Target, small ribosomal subunit protein uS5 from Chlamydia muridarum: MTLSRNSHKEDQLEEKVLVVNRCCKVVKGGRKFSFSALILVGDRKGRLGFGFAKANELTDAIRKGGDAARKNLVSINSLEGGSIPHEVLVNHDGAELLLKPAKPGTGIVAGSRIRLILEMAGVKDIVAKSLGSNNPMNQVKAAFKALLTLSCKDDIMKRRAVIND

Starting design, a 93-residue minibinder: GPYEFEYVKMKENGEDSAERVSYMKEDYRVEAYVVKVRGRYMFFYGEGGEGQVSAEAYPLTKKQYEKMKELFRKAEEMSPEEFKEKAKEILNQ

Backbone model:
Amino acid sequence: MTLSRNSHKEDQLEEKVLVVNRCCKVVKGGRKFSFSALILVGDRKGRLGFGFAKANELTDAIRKGGDAARKNLVSINSLEGGSIPHEVLVNHDGAELLLKPAKPGTGIVAGSRIRLILEMAGVKDIVAKSLGSNNPMNQVKAAFKALLTLSCKDDIMKRRAVIND
Amino acid sequence: GPYEFEYVKMKENGEDSAERVSYMKEDYRVEAYVVKVRGRYMFFYGEGGEGQVSAEAYPLTKKQYEKMKELFRKAEEMSPEEFKEKAKEILNQ
Repeated sequence: MTLSRNSHKEDQLEEKVLVVNRCCKVVKGGRKFSFSALILVGDRKGRLGFGFAKANELTDAIRKGGDAARKNLVSINSLEGGSIPHEVLVNHDGAELLLKPAKPGTGIVAGSRIRLILEMAGVKDIVAKSLGSNNPMNQVKAAFKALLTLSCKDDIMKRRAVIND
Repeated sequence: GPYEFEYVKMKENGEDSAERVSYMKEDYRVEAYVVKVRGRYMFFYGEGGEGQVSAEAYPLTKKQYEKMKELFRKAEEMSPEEFKEKAKEILNQ
């Protein structure tokens, strides 16, 4: 099975800009500006990616970040009935994230950045709490870590059940 | 007034556009952007301090985008608080 970055399933991908930064470098004779953009992509069906890029112009940073995000898609395959199978707590460079399963109809109870990530992944019902750093990149990485940890652990447990039973 | 103000038209062509306004006082900075990229319209807003401002993204309809550009053209006449309130009004339309 071959995954293609330009497959027909990419037509279902949404792209959202999470944050942009303008960075100023003091050089001899004045200031030099650059821009960075953190981009999230997802199909709301378990495919999710993020990208980060810098450029001398904001629109270029956004475009490059989006392209990077599309090249780094991952699959989240542990969702159960629109939620997650169990509670998870992760930390990434000070960004701490707690995810709890929720009953159908709860919706996504989360801060705006984490809510967007979960929506783009295809989560329907979940409670999320940011417990540490609000750094955007580290929050995104923590969220991906949590979702991938659930996918990886679930796969391992299914494999062990088959082998050991 | 008490804030230094800056308006910059960063890029304008048939496909992409970006404009920035900034209000600056001592260590306090407000930055906002109104942007068109790949046919999508966005507003960015952030408050910060020295050297760097992180701005959060708000998707816009085309109608909101045009109104936001009008707001940016008048931004020098406003305080940053007035600008923020008028931007919120546009986002809620």

The site combined a target strand, running from Glu15 to Cys24, with an adjacent helix. Target Val17, Val20, Phe35, Leu58 and Ile62 formed a hydrophobic patch, bordered by charged residues including Glu15, Arg22, Arg31, Arg63 and Asp67. The binder's fifth strand paired with the target strand through backbone hydrogen bonds, while side chains from its sheet covered the patch. All structures and binding outcomes described here were computed, not measured.

## Arg40 to Lys

Mutating binder Arg40 to Lys was predicted to be tolerated. The arginine, on the fourth strand, had rested against target Glu15 and formed a salt bridge with it, whereas lysine found no stable partner. That bridge appeared dispensable, although a new one between the binder's own Glu15 and target Arg63 may have compensated. The starting design remained the current lead.

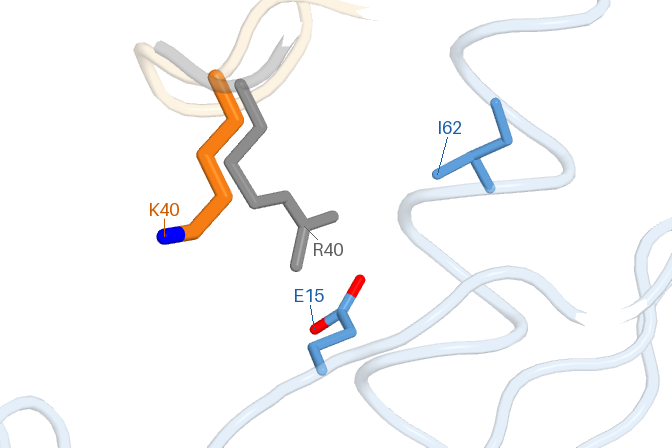
Binder Arg40 (gray) to Lys (orange), with target Glu15 and Ile62 in blue. These views use one predicted model apiece and draw its polar contacts as dashes; the text follows the consensus of the predictions, so the two can differ.

## Glu31 to Tyr

Glu31 to Tyr, on the binder's third strand, was predicted to be severely damaging. Glutamate had formed a salt bridge with target Arg22, and the mutant could not be placed reliably on the target. Lost charge, added bulk or both could have been responsible. The mutation was dropped.

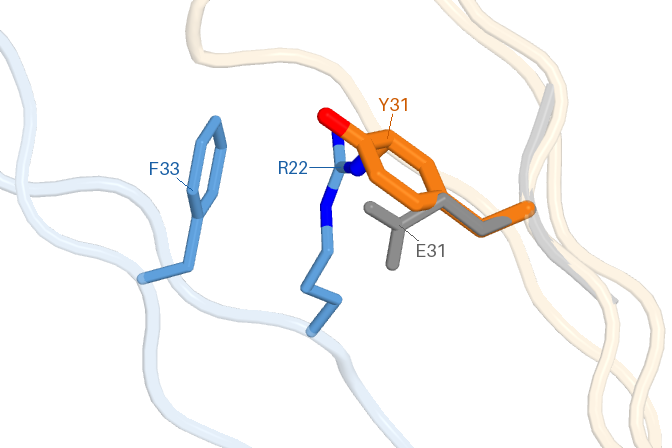
Glu31 to Tyr beside target Arg22 and Phe33, with the previous binder overlaid on the new pose.

## Arg20 to Tyr

The prediction for binder Arg20 to Tyr was neutral, and the current lead stood. Both side chains lay against target Arg22 from the second strand, and tyrosine removed a close pairing of positive charges. Meanwhile, Arg22 exchanged its salt bridge with binder Glu31 for one with binder Glu6, so gains and losses may have cancelled.

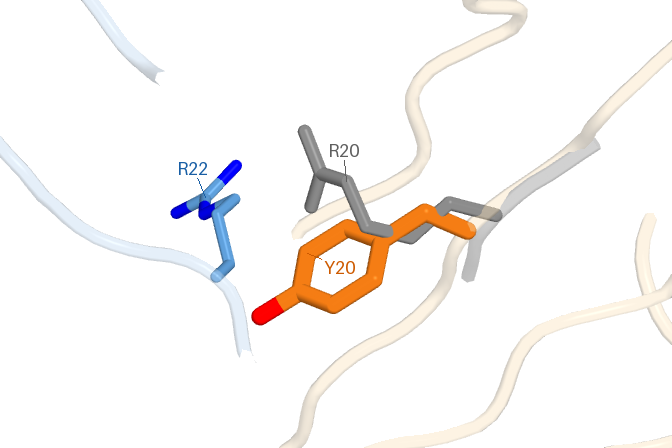
Arg20 to Tyr, shown with target Arg22.

## Ala57 to Tyr

Binder Ala57 to Tyr was predicted to be damaging, though with some doubt, and was not kept. Tyrosine preserved this fifth-strand position's contact with target Val17 and also reached Lys16. Further along the strand, however, binder Val53 lost its backbone hydrogen bond to target Arg22, and binder Gln52 left target Cys23. The large ring may have disturbed the strand pairing.

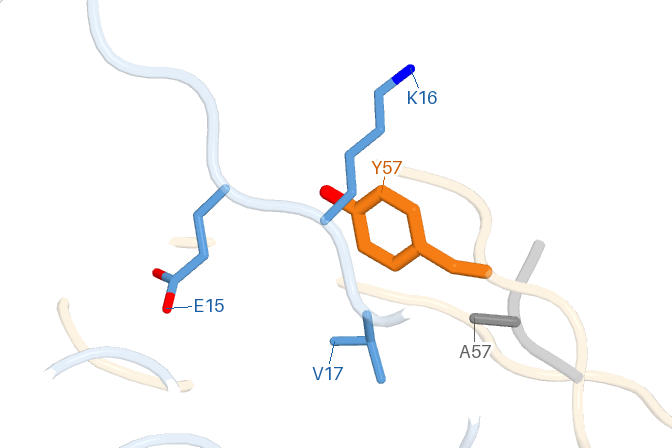
Ala57 to Tyr alongside target Glu15, Lys16 and Val17.

## Phe44 to Leu

On the binder's fourth strand, Phe44 to Leu was predicted to be advantageous. Phenylalanine had touched target Val17, Val20 and Ile62, while leucine sat against Val20 and Leu58. A smaller, nonaromatic side chain plausibly fitted the hydrophobic surface between strand and helix more comfortably. This mutant became the current lead.

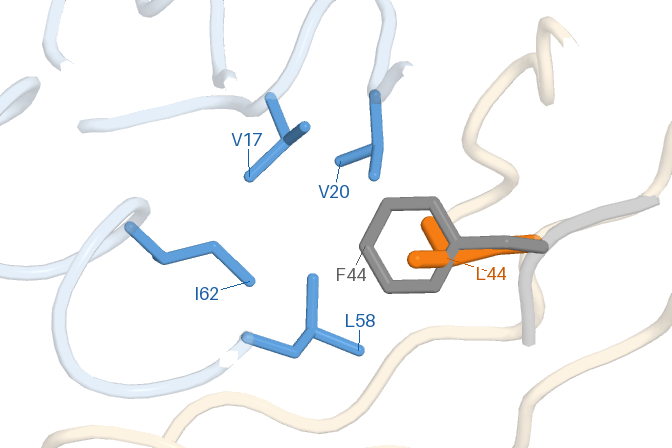
Phe44 to Leu among target Val17, Val20, Leu58 and Ile62.

## Ser54 to Ile

A strongly damaging effect was predicted for Ser54 to Ile, on the binder's fifth strand. Serine had made a hydrogen bond to target Asn21, which the isoleucine side chain could not form, and isoleucine instead contacted target Leu18 and Arg113. The binder shifted, and its Glu31 lost the salt bridge to target Arg22. The position seemed to suit a small polar residue, and serine was retained.

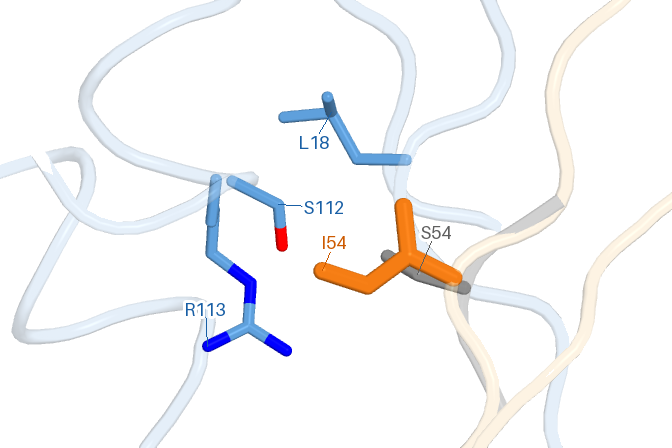
Ser54 to Ile near target Leu18, Ser112 and Arg113, with the previous binder superimposed on the new pose.

## Arg38 to Ala

Changing Arg38 to Ala in a binder loop was predicted to be damaging. Arginine had formed a salt bridge with target Asp67 and lain along Arg63, whereas alanine only grazed Arg63. Those interactions apparently outweighed the cost of holding a positive charge near target Arg63 and Arg70. The mutant was set aside.

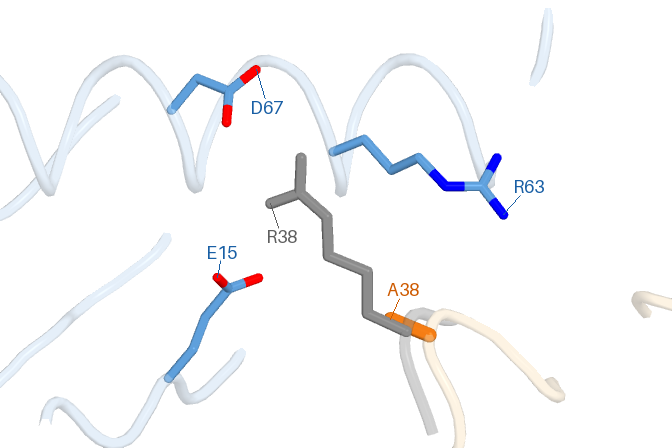
Arg38 to Ala, with target Glu15, Arg63 and Asp67.

## Tyr33 to Phe

Binder Tyr33 to Phe was predicted to be tolerated, with no clear gain, and was not adopted. From the third strand, either ring contacted target Phe35 and Leu58. This suggested that the ring supplied the useful packing and that the hydroxyl added little.

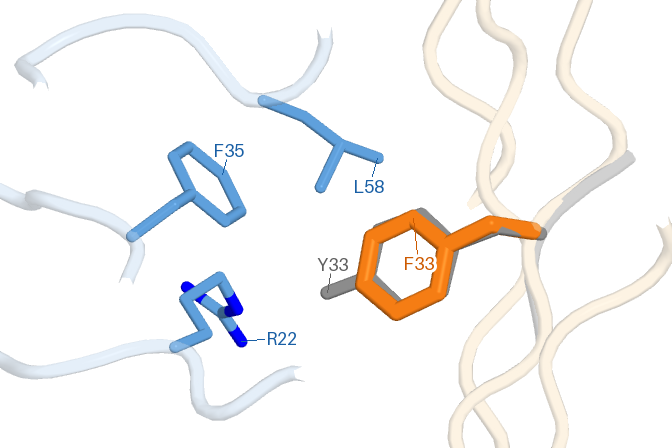
Tyr33 to Phe near target Arg22, Phe35 and Leu58.

## Asp16 to Tyr

Asp16 to Tyr, on the binder's second strand, was predicted to be damaging. In the current lead, aspartate touched target Thr59 and formed a salt bridge with Arg63, but tyrosine kept only the Thr59 contact. Binder Arg38 also lost its contacts with target Arg63 and Asp67, so the aspartate may have supported a wider network of charges on the helix. It was left in place.

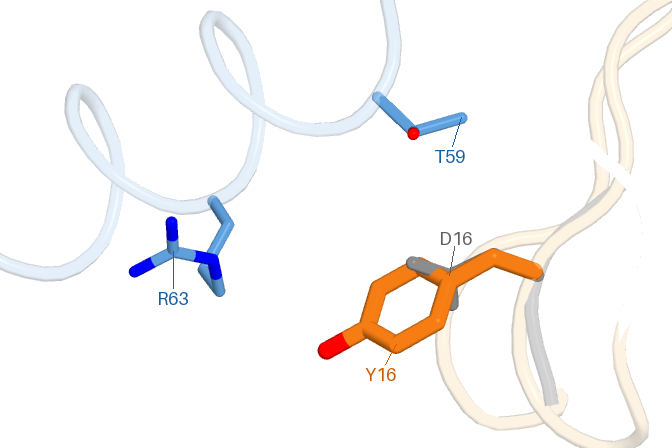
Asp16 to Tyr beside target Thr59 and Arg63.

## Leu44 to Met

Replacing binder Leu44 with Met was predicted to be neutral, so leucine stayed. Methionine maintained the contact with target Val20 but not the one with Leu58. The earlier gain over phenylalanine therefore seemed to owe more to a slimmer aliphatic side chain than to reaching Leu58.

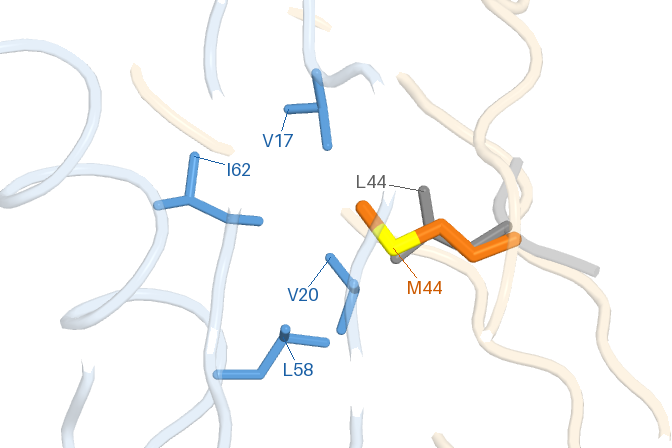
Leu44 to Met among target Val17, Val20, Leu58 and Ile62.

## Asp16 to Leu

For binder Asp16 to Leu, the predicted effect was severely damaging, and the mutant was discarded. Leucine still touched target Thr59 but could not form the salt bridge to Arg63, and binder Arg38 again came away from that arginine. Both replacements thus pointed to a need for negative charge, although the contacts did not clearly explain why leucine fared worse than tyrosine.

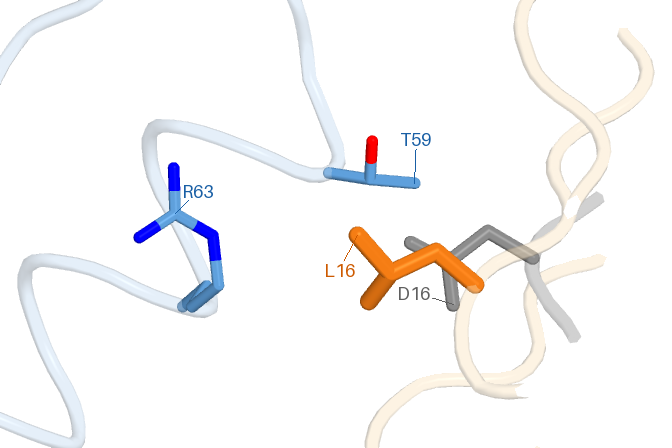
Asp16 to Leu, shown with target Thr59 and Arg63.

## Glu31 to Trp

Binder Glu31 to Trp was predicted to be highly damaging. It removed the carboxylate that had paired with target Arg22 and, like tyrosine, left the binder's placement uncertain. Aromatic rings can stack against arginine, but neither appeared able to stand in for glutamate here. The current lead was unchanged.

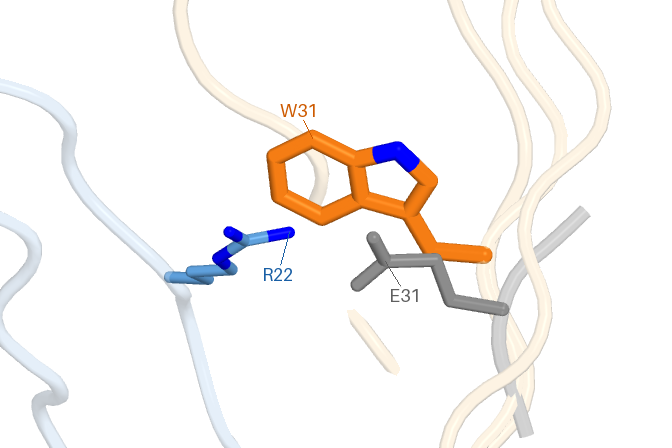
Glu31 to Trp beside target Arg22, with the previous binder overlaid on the new pose.

## Arg40 to Lys with Leu44 present

Made in the current lead, binder Arg40 to Lys was again predicted to be tolerated. Arginine had engaged target Glu15 through packing, a salt bridge and a hydrogen bond to its backbone, while lysine made no persistent target contact. Even this well-connected residue seemed to contribute little overall. The mutation was not carried forward.

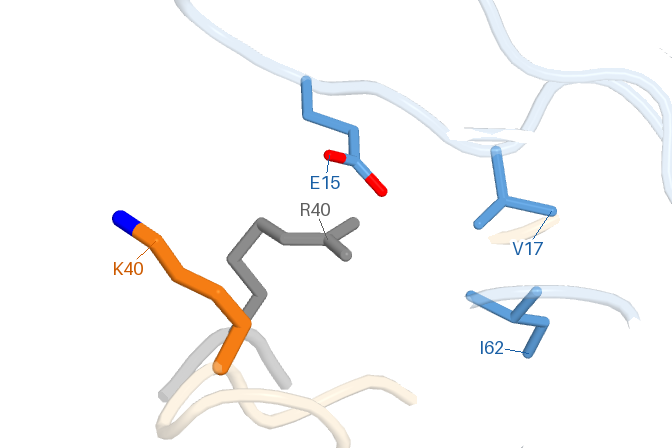
Arg40 to Lys, with target Glu15, Val17 and Ile62.

## Arg29 to Glu

The charge reversal Arg29 to Glu, on the binder's third strand, was predicted to be advantageous. Arginine had placed a positive charge close to target Arg22, and glutamate formed a salt bridge with it instead. Binder Glu31 also settled against Arg22. Turning repulsion into attraction was the likely source of the gain, and the mutant became the current lead.

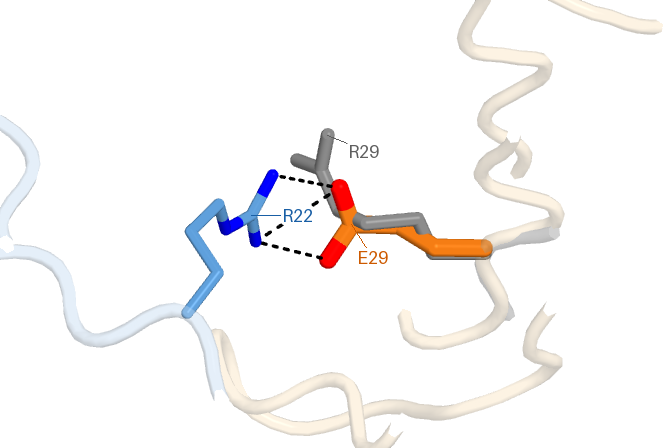
Arg29 to Glu next to target Arg22.

## Ala55 to Leu

An advantageous effect was predicted for Ala55 to Leu, on the binder's fifth strand. The backbone hydrogen bond to target Val20 persisted, and the longer side chain now also packed against that valine. Leucine probably buried more of the hydrophobic patch without upsetting the strand pairing. It joined Leu44 and Glu29 in the current lead.

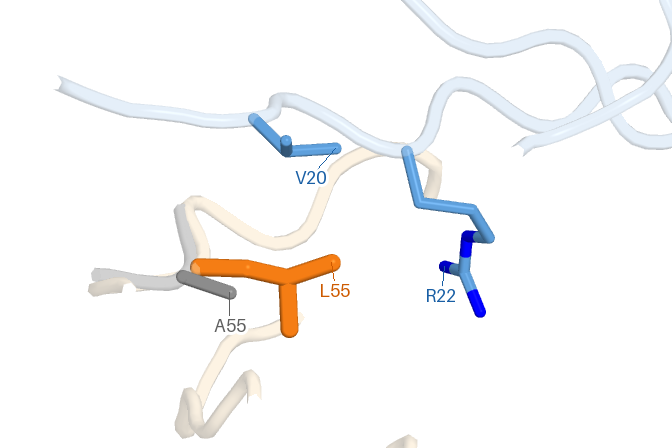
Ala55 to Leu alongside target Val20 and Arg22.

## Lys11 to His

Lys11 to His, on the binder's first strand, was predicted to be tolerated but was not adopted. In the current lead, lysine formed a salt bridge with target Glu57, whereas histidine only brushed Glu57 and Thr59. The lysine had paired with target Asp60 in the starting design, consistent with a flexible contact of little consequence.

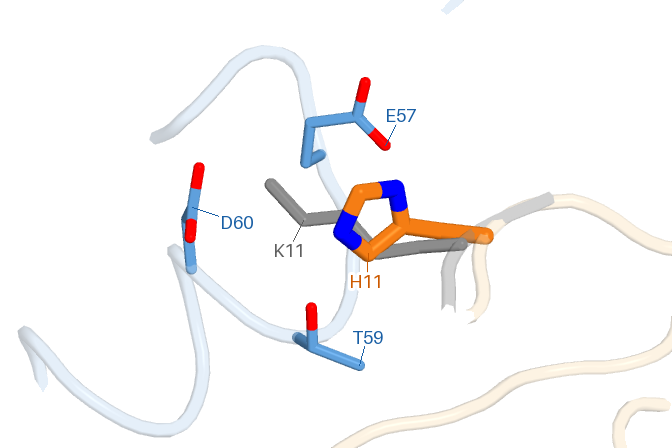
Lys11 to His near target Glu57, Thr59 and Asp60.

## Final design and target preferences

The best design carried Arg29 to Glu, Phe44 to Leu and Ala55 to Leu, a combination predicted to be strongly advantageous relative to the start.

Final sequence: GPYEFEYVKMKENGEDSAERVSYMKEDYEVEAYVVKVRGRYMFLYGEGGEGQVSLEAYPLTKKQYEKMKELFRKAEEMSPEEFKEKAKEILNQ

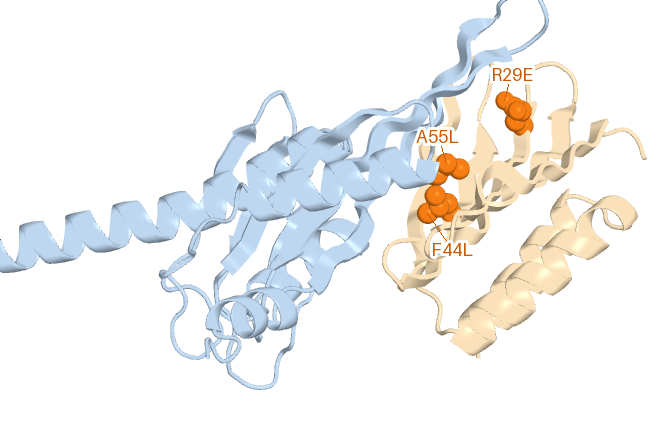
The whole final complex, with the target in pale blue, the binder in pale orange and the side chains that differ from the start as orange spheres.

The predictions favored a binder whose backbone paired with target Val20, Arg22 and Cys24, and whose Tyr33, Val37, Met42, Leu44 and Leu55 covered the hydrophobic patch. Fit appeared to matter more than size: leucine or methionine suited binder position 44, leucine surpassed alanine at 55, and either tyrosine or phenylalanine served at 33.

Around this core, they favored complementary polar groups: binder Glu29 and Glu31 facing target Arg22, binder Asp16 facing target Arg63, binder Arg38 reaching target Asp67, and binder Ser54 bonding to target Asn21. Binder positions 11, 20 and 40 accepted the replacements tried. The binder changes to avoid, according to the predictions, were bulky uncharged residues at 16 or 31, arginine at 29, alanine at 38, isoleucine at 54 and, probably, a large ring at 57.